# Editing a minibinder against a GDSL esterase/lipase

The target was a GDSL esterase/lipase from Mesangiospermae.

Target sequence: MVVQGLPVSGCLPLTMYLAPENDRDDIGCVKSVNDRTHAHNAALLAKISDLRKRFPDSVIVYADYWNAYHSVMKTPAKYGFKEPFKACCGTGEPYHYNPFATCGTPSTDLCPRPSEYINWDGVHLTEAMYKVIAGMFLNGRYSQPPFSYLLGKKQRGG

Starting minibinder: GDDEVEADLRVRIYRRNGKIIIRFTVDIDDRTYRLVTVIDEDDVPKVSMWLAILSNPELLAAMLAKELARRYGLKGAGRDLRLNVRVTVEVLQ

This is the structural model for those sequences.
Amino acid sequence: MVVQGLPVSGCLPLTMYLAPENDRDDIGCVKSVNDRTHAHNAALLAKISDLRKRFPDSVIVYADYWNAYHSVMKTPAKYGFKEPFKACCGTGEPYHYNPFATCGTPSTDLCPRPSEYINWDGVHLTEAMYKVIAGMFLNGRYSQPPFSYLLGKKQRGG
Amino acid sequence: GDDEVEADLRVRIYRRNGKIIIRFTVDIDDRTYRLVTVIDEDDVPKVSMWLAILSNPELLAAMLAKELARRYGLKGAGRDLRLNVRVTVEVLQ
Repeated sequence: MVVQGLPVSGCLPLTMYLAPENDRDDIGCVKSVNDRTHAHNAALLAKISDLRKRFPDSVIVYADYWNAYHSVMKTPAKYGFKEPFKACCGTGEPYHYNPFATCGTPSTDLCPRPSEYINWDGVHLTEAMYKVIAGMFLNGRYSQPPFSYLLGKKQRGG
Repeated sequence: GDDEVEADLRVRIYRRNGKIIIRFTVDIDDRTYRLVTVIDEDDVPKVSMWLAILSNPELLAAMLAKELARRYGLKGAGRDLRLNVRVTVEVLQ
């Protein structure tokens, strides 16, 4: 079983559009939202720990979406991202996001290179960002236990 | 508070051709302002987003104030428009 935590949703253009400008953390995202999702994930991990004790023969993998996403936001250029905050498809300042202007309508436009953007439309991530996060889960640094543990169990059974 | 502008907000939500259409009618004094947003009904993240926004009148008021200020240059006593909204929501169909 795989359980995925909440992301740093305070980094979405939507959340940054809605929040007061003084509500920012050290990576430039909405602090109050990211603190709440972090606290939620701490409670979730406590419940997973209890479930692991109660069902020791079951494998529960935690996908650490919060820290994977957060690590990209700390060093976006490392992953090929030049624009971590603006939406690729949208309009408006400062985040190229306006919730009253739907991506694909005449009032919106596209960024020149979507692979350099983390955010697609203010709510969804770009394909490039989804691929980066998925790789972080699969290479074992952001899954607990690592996915290689599941592959070892599968190979032994098969 | 005392720098807020009083507004009556009517929100009409309906489905048409696989879309969810949300219409906002904002009455401030003797003027009426209309905003519309359209989302695909199978776009779970955007549907969830709008459900959360519509469940939070203070958040919705802040969003509307920001967009009305941008579109129409509306301002409050303290420069930035802040709305105190009476909200009516009608889900059609």

Nothing here was measured: every structure and every outcome is a computed prediction.

## Strand 3 and the helices

Round 1 made the edit T37V on binder strand 3, where threonine had hydrogen-bonded to the backbone of target P99. Set against the starting design, the variant was predicted to bind tighter, and it became the best design so far. V37 gave up the hydrogen bond and packed against target F100. Valine has threonine's shape with a methyl in place of the hydroxyl, which probably suited the neighbouring aromatic ring better.

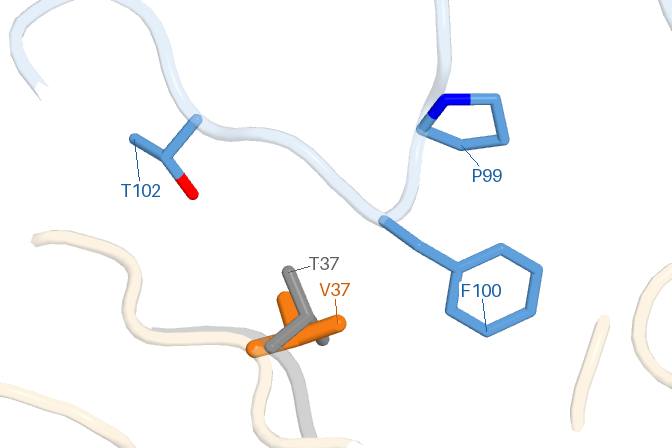
T37V near target P99, F100 and T102, with the old side chain gray, the new one orange and target residues blue. Only one of the repeated predictions is pictured each time, with dashes for its possible hydrogen bonds; only those that persist from model to model count as bonds in the text.

Round 2 tried K46L+M63A+L74V. On binder helix 1, K46 had formed a salt bridge with target D121 and touched target V123. On helix 2, M63 had reached target Y17, L18, P99 and F100, while loop residue L74 had no steady contact. For this variant, predicted binding deteriorated sharply, and the edits were dropped. L46 kept only target V123, which binder P45 now also touched; A63 kept only target F100; V74 stayed uninvolved. Losing the salt bridge and the methionine's reach with little in return may have been the cost, though no edit was isolated.

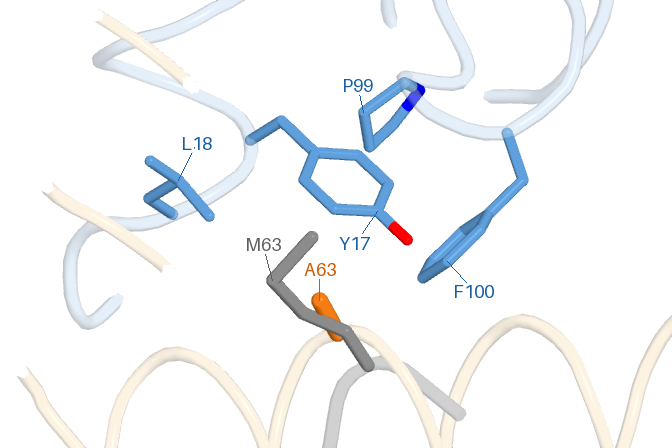
M63A with target Y17, L18, P99 and F100.

Round 3 made K19W+P45D+K46I. Binder K19, on strand 2, had no steady contact, P45 on helix 1 had rested on target H124, and K46 had met target D121 and V123. The model suggested enhanced recognition of the target, and all three edits were carried forward. D45 kept the packing on target H124 and added a hydrogen bond to it, I46 packed against target V123 and H124, and W19 found no partner. A carboxylate pairs well with histidine, so the new bond may have helped offset the lost salt bridge.

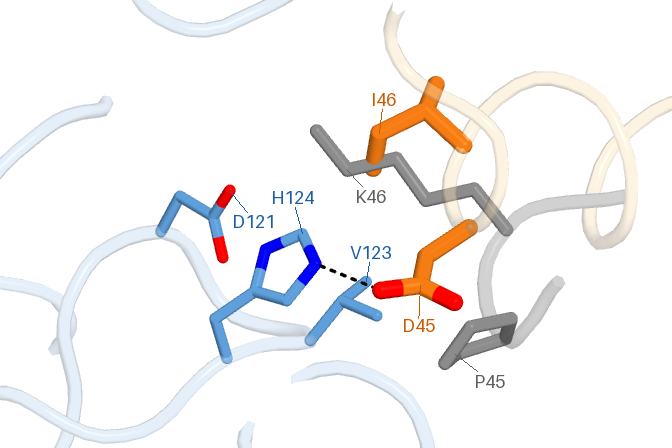
P45D+K46I with target D121, V123 and H124.

Round 4 tried L35A+I39K+M49V. On binder strand 3, L35 had touched target F100 and I39 had grazed target T102; on helix 1, M49 had lain against target L14. The prediction was a large regression from the best design so far, which stayed in place. The variant could not be placed reliably on the target, so its contacts were unknown. Shortening two hydrophobic side chains plausibly left gaps, although the added lysine could also have mattered.

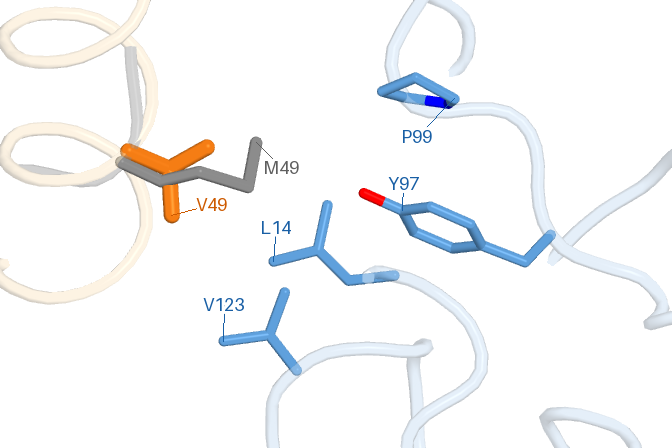
M49V laid onto the earlier design's pose, with target L14, Y97, P99 and V123.

## The strands and the loop before helix 1

Round 5 made V38S+D43Y. Binder V38 had hydrogen-bonded through its backbone to target T102, and D43, in the following loop, had sat near the similarly negative target D121. Compared with the best design so far, the variant was predicted to bind tighter, and both edits were kept. S38 preserved the backbone bond, while Y43 packed against target T102 and hydrogen-bonded to target D121. Elsewhere, binder W50 gained a hydrogen bond to the backbone of target P99, and binder I46 lost touch with target H124. Replacing charge repulsion with a hydrogen-bond donor was the likeliest benefit, though the serine may have contributed.

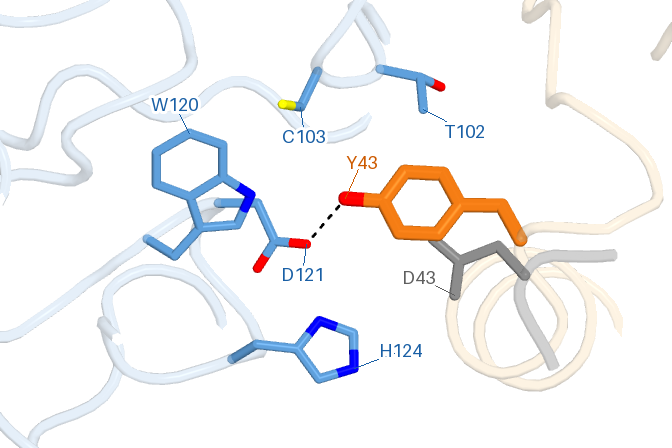
D43Y with target T102, C103, W120, D121 and H124.

Round 6 tried F24H+V37L+Y43L. Binder F24, on strand 2, and V37 had both pressed on target F100, and Y43 had engaged target T102 and D121. Binding was expected to deteriorate greatly, and nothing was kept. No dependable bound arrangement emerged. Histidine is more polar than phenylalanine, L37 might have crowded the target's ring, and L43 could offer no side-chain hydrogen bond; any of these could have hurt.

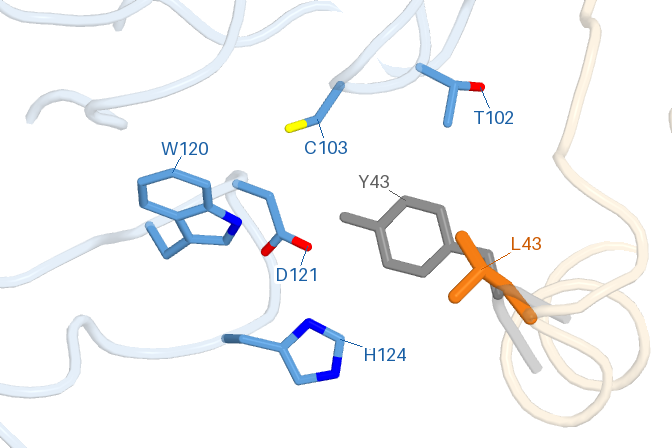
Y43L laid onto the earlier design's pose, with target T102, C103, W120, D121 and H124.

## The helical face

Round 7 made A62V+M63A+D80N. Binder A62 on helix 2 and D80 in a loop had no steady contacts, whereas M63 had touched target L18, P99 and F100. The model pointed to better recognition, and this became the best design so far. V62 now reached target L18, A63 retained target F100, and N80 remained uninvolved. M63A had also been part of the setback in round 2. Here the neighbouring valine took over the contact with target L18, which may explain why a small residue at binder position 63 was acceptable.

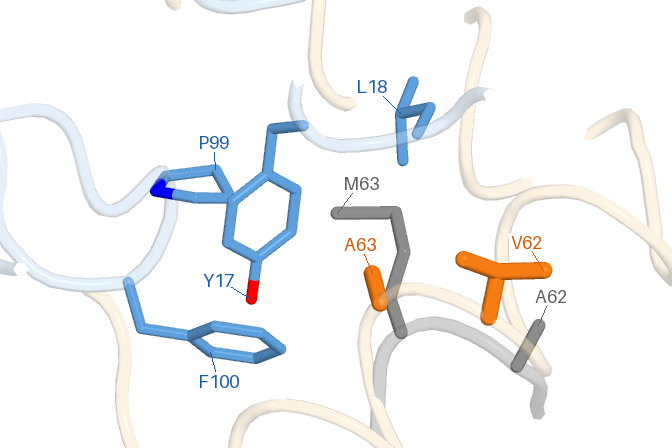
A62V+M63A with target Y17, L18, P99 and F100.

Round 8 tried M49L+I53V+L64E. On binder helix 1, M49 had contacted target L14 and I53 had brushed target L14 and L18; on helix 2, L64 had packed against target F100. The computed result was a steep step back, so the edits were discarded. The binder's position became uncertain. A charged glutamate against a phenylalanine ring was an obvious suspect, but the two helix 1 edits could not be assumed harmless just because they were conservative.

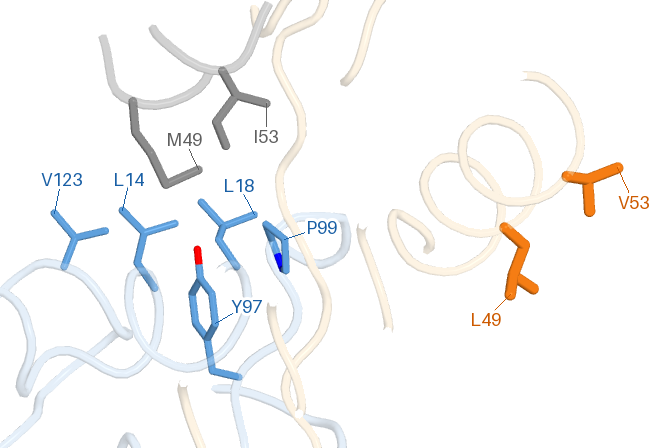
M49L+I53V laid onto the earlier design's pose, with target L14, L18, Y97, P99 and V123.

Round 9 made D45P+L59I+A77V. Binder D45 had packed against and hydrogen-bonded to target H124, L59 on helix 2 had touched target L18, and loop residue A77 had no steady contact. The variant was predicted to bind much more weakly than the best design so far and was set aside. P45 kept the packing without the hydrogen bond, I59 still met target L18, and V77 found no partner. Binder I46 and M49 gained contacts with target T102 and P99, respectively, while binder L35 and Y43 lost their packing on target F100 and T102. Both the missing bond and this wider shift may have contributed.

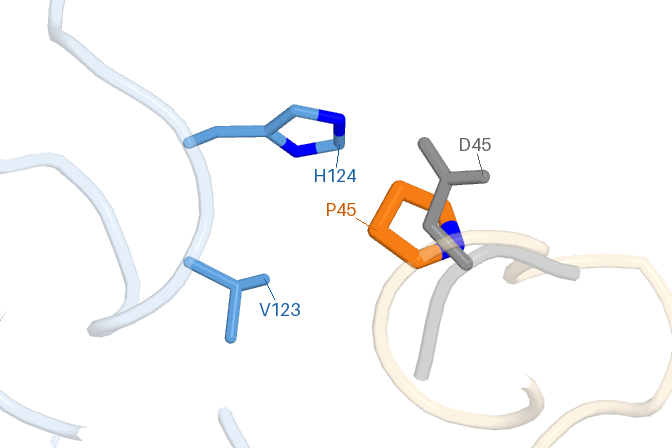
D45P with target V123 and H124.

## Around target F100, D121 and L14

Round 10 tried Y43F+A63M+E67A. Binder Y43 had lain against target T102 and C103 and hydrogen-bonded to target D121. On helix 2, A63 and E67 had touched target F100, with E67 also hydrogen-bonding to target N98. For this variant, predicted binding fell steeply, and the edits were dropped. There was no trustworthy complex to inspect. Since earlier designs had accommodated M63, removing the tyrosine hydroxyl and glutamate carboxylate seemed the likelier cause, although methionine might have fitted poorly beside binder V62.

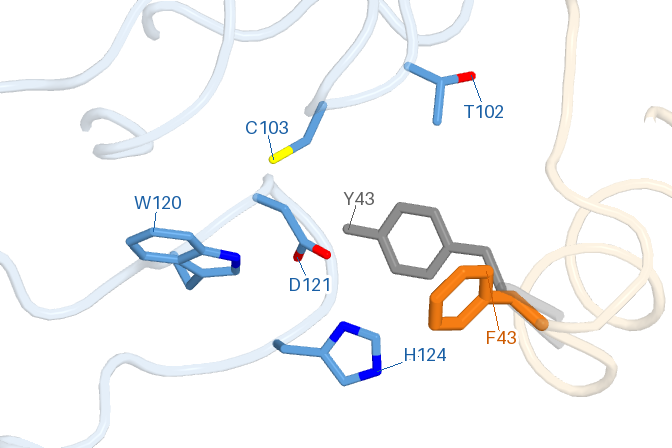
Y43F laid onto the earlier design's pose, with target T102, C103, W120, D121 and H124.

Round 11 made L35A+Y43I+A63E. Binder L35 and A63 had bordered target F100, and Y43 had engaged target T102, C103 and D121. The model suggested severely hindered recognition, and the best design so far stood. It gave no reliable placement. Trimming a leucine and adding a charge beside target F100 probably spoiled its nonpolar surroundings, and isoleucine lacked the tyrosine's hydroxyl, but these effects could not be separated.

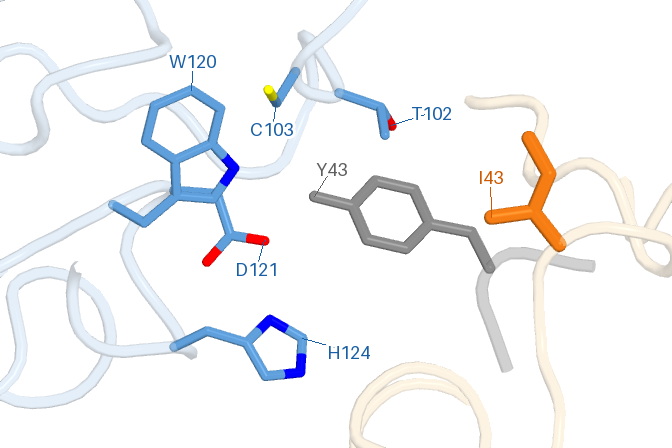
Y43I laid onto the earlier design's pose, with target T102, C103, W120, D121 and H124.

Round 12 tried I39M+M49K+V62Y. Binder I39 had only skimmed target T102, while M49 and V62 had packed against target L14 and L18, respectively. The prediction was a major regression, and the variant was not kept. How it would sit on the target was unresolved. Lysine would bring a charge to one leucine, and tyrosine might be too bulky beside the other.

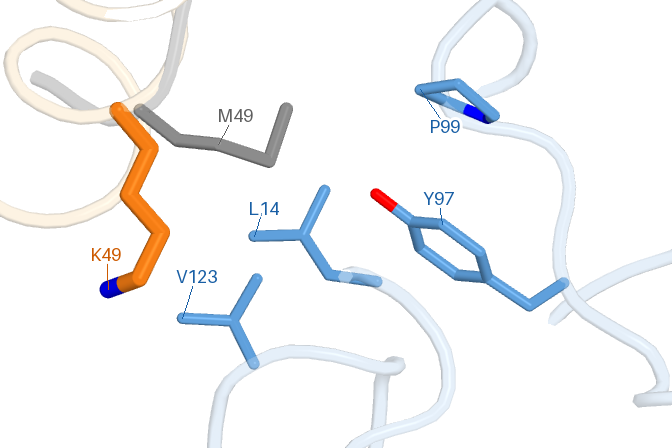
M49K laid onto the earlier design's pose, with target L14, Y97, P99 and V123.

Round 13 made the single edit F24D, replacing a binder ring that had packed against target F100. Beside the best design so far, this variant was predicted to bind far more weakly, and it was rejected. No convincing complex formed in the model, and here one edit was responsible. A short, charged aspartate is a poor partner for phenylalanine, and it may also have destabilized the binder's strand.

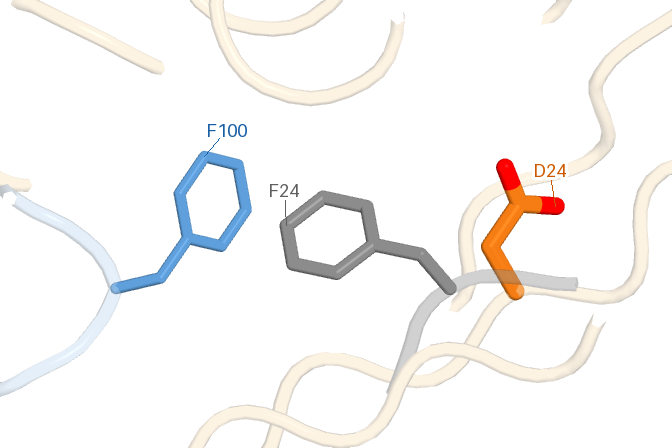
F24D laid onto the earlier design's pose, with target F100.

## Target L18 and the loop around D121

Round 14 tried D42H+I53L+L64I. Binder loop residue D42 had no steady contact, I53 had lightly touched target L14 and L18, and L64 had met target F100. Predicted binding persisted about unchanged, and the edits were not adopted. L53 packed against target L18, I64 kept target F100, and H42 stayed uninvolved. Exchanging leucine and isoleucine preserved size and hydrophobicity, which apparently sufficed at these two positions.

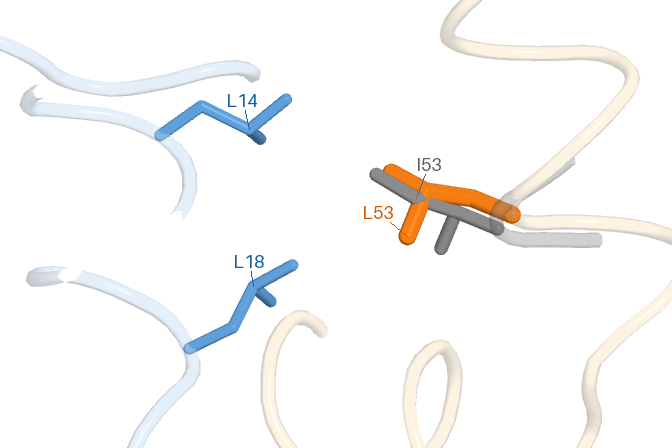
I53L with target L14 and L18.

Round 15 made I53L+L59N+R70K. Binder I53 had brushed target L14 and L18, L59 had packed against target L18, and R70 on helix 2 had grazed target N98. The model suggested that these edits hindered recognition, so they were dropped. L53 and N59 both contacted target L18, and K70 still grazed target N98. Lost contacts therefore did not explain the result. Because I53L had been tolerated in round 14, a polar asparagine against leucine was the leading suspect.

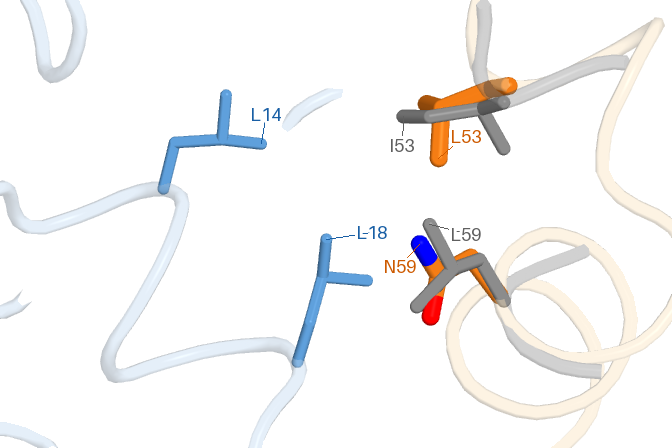
I53L+L59N with target L14 and L18.

Round 16 tried I46V alone, shortening a binder side chain that had rested on target V123. The prediction showed essentially no change from the best design so far, which retained isoleucine. V46 made only glancing contact with target T102 and D121, suggesting that the packing on target V123 had contributed little.

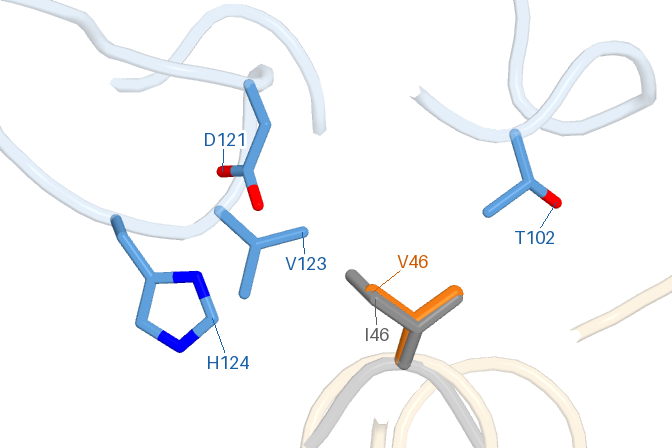
I46V with target T102, D121, V123 and H124.

Round 17 made S38D+Y43D. Binder S38 had made a backbone hydrogen bond to target T102, and Y43 had touched target T102 and C103 while bonding to target D121. The variant was predicted to bind more weakly and was not carried forward. D38 kept the backbone bond, but D43 again put a negative charge near target D121. This mirrored round 5 and pointed to position 43, although position 38 had changed both times.

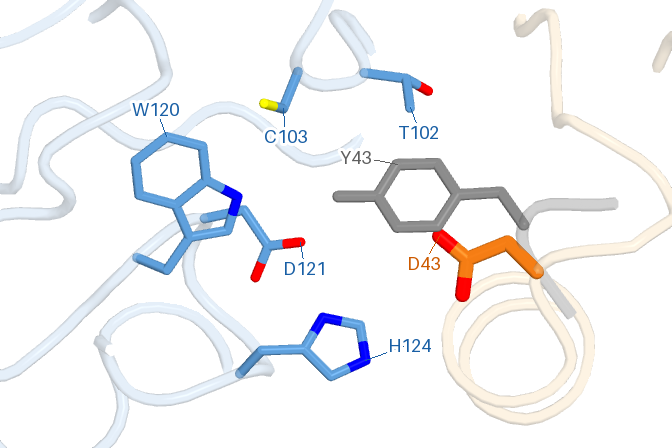
Y43D with target T102, C103, W120, D121 and H124.

Round 18 tried I53A alone, at a binder position that had only just reached target L14 and L18. For this variant, predicted binding deteriorated greatly, and isoleucine stayed. The binder could no longer be positioned reliably. Such light contacts did not explain so large a loss; I53 may have supported the binder's helices or filled space beneath the interface.

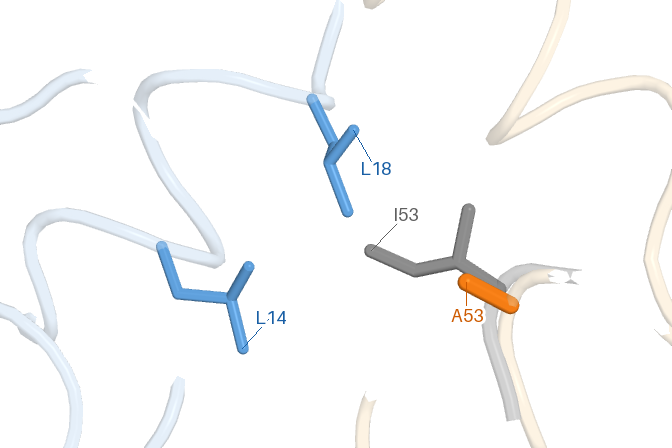
I53A laid onto the earlier design's pose, with target L14 and L18.

## The whole interface

The best design overall came from round 7 and carried K19W+T37V+V38S+D43Y+P45D+K46I+A62V+M63A+D80N. It was predicted to bind far better than the start, with a confidently modelled interface.

Final sequence: GDDEVEADLRVRIYRRNGWIIIRFTVDIDDRTYRLVVSIDEDYVDIVSMWLAILSNPELLAVALAKELARRYGLKGAGRNLRLNVRVTVEVLQ

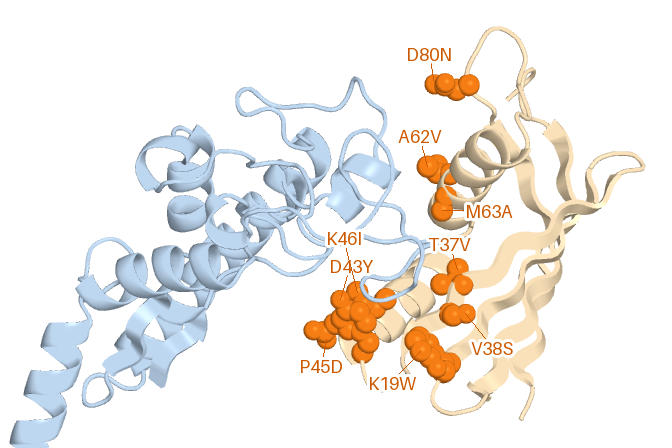
The final complex, with the target pale blue, the binder pale orange and side chains that differ from the start as orange spheres.

The predictions favored a largely nonpolar cradle for target F100, built from binder F24, L35, V37, W50, A63 and L64. Single edits supported phenylalanine over aspartate at 24 and valine over threonine at 37. On the target's helix, L14 was met by binder M49, L18 by binder L59 and V62, and Y17 by binder K66. Binder position 53 appeared to need the bulk of isoleucine or leucine, while 46 accepted isoleucine or valine.

Around that packing, the favored design made hydrogen bonds from binder Y43 to target D121, binder D45 to target H124, binder E67 to target N98, and binder W50 to the backbone of target P99. Binder position 38 bonded to target T102 through its backbone with every side chain tried.

Much of the evidence came from combined edits, but the predictions argued against new charged or polar groups facing target F100, L14 or L18, a negative charge beside target D121, removing the hydrogen-bonding groups at binder positions 43, 45 and 67, and shrinking the hydrophobic side chains at binder positions 35, 49 and 53.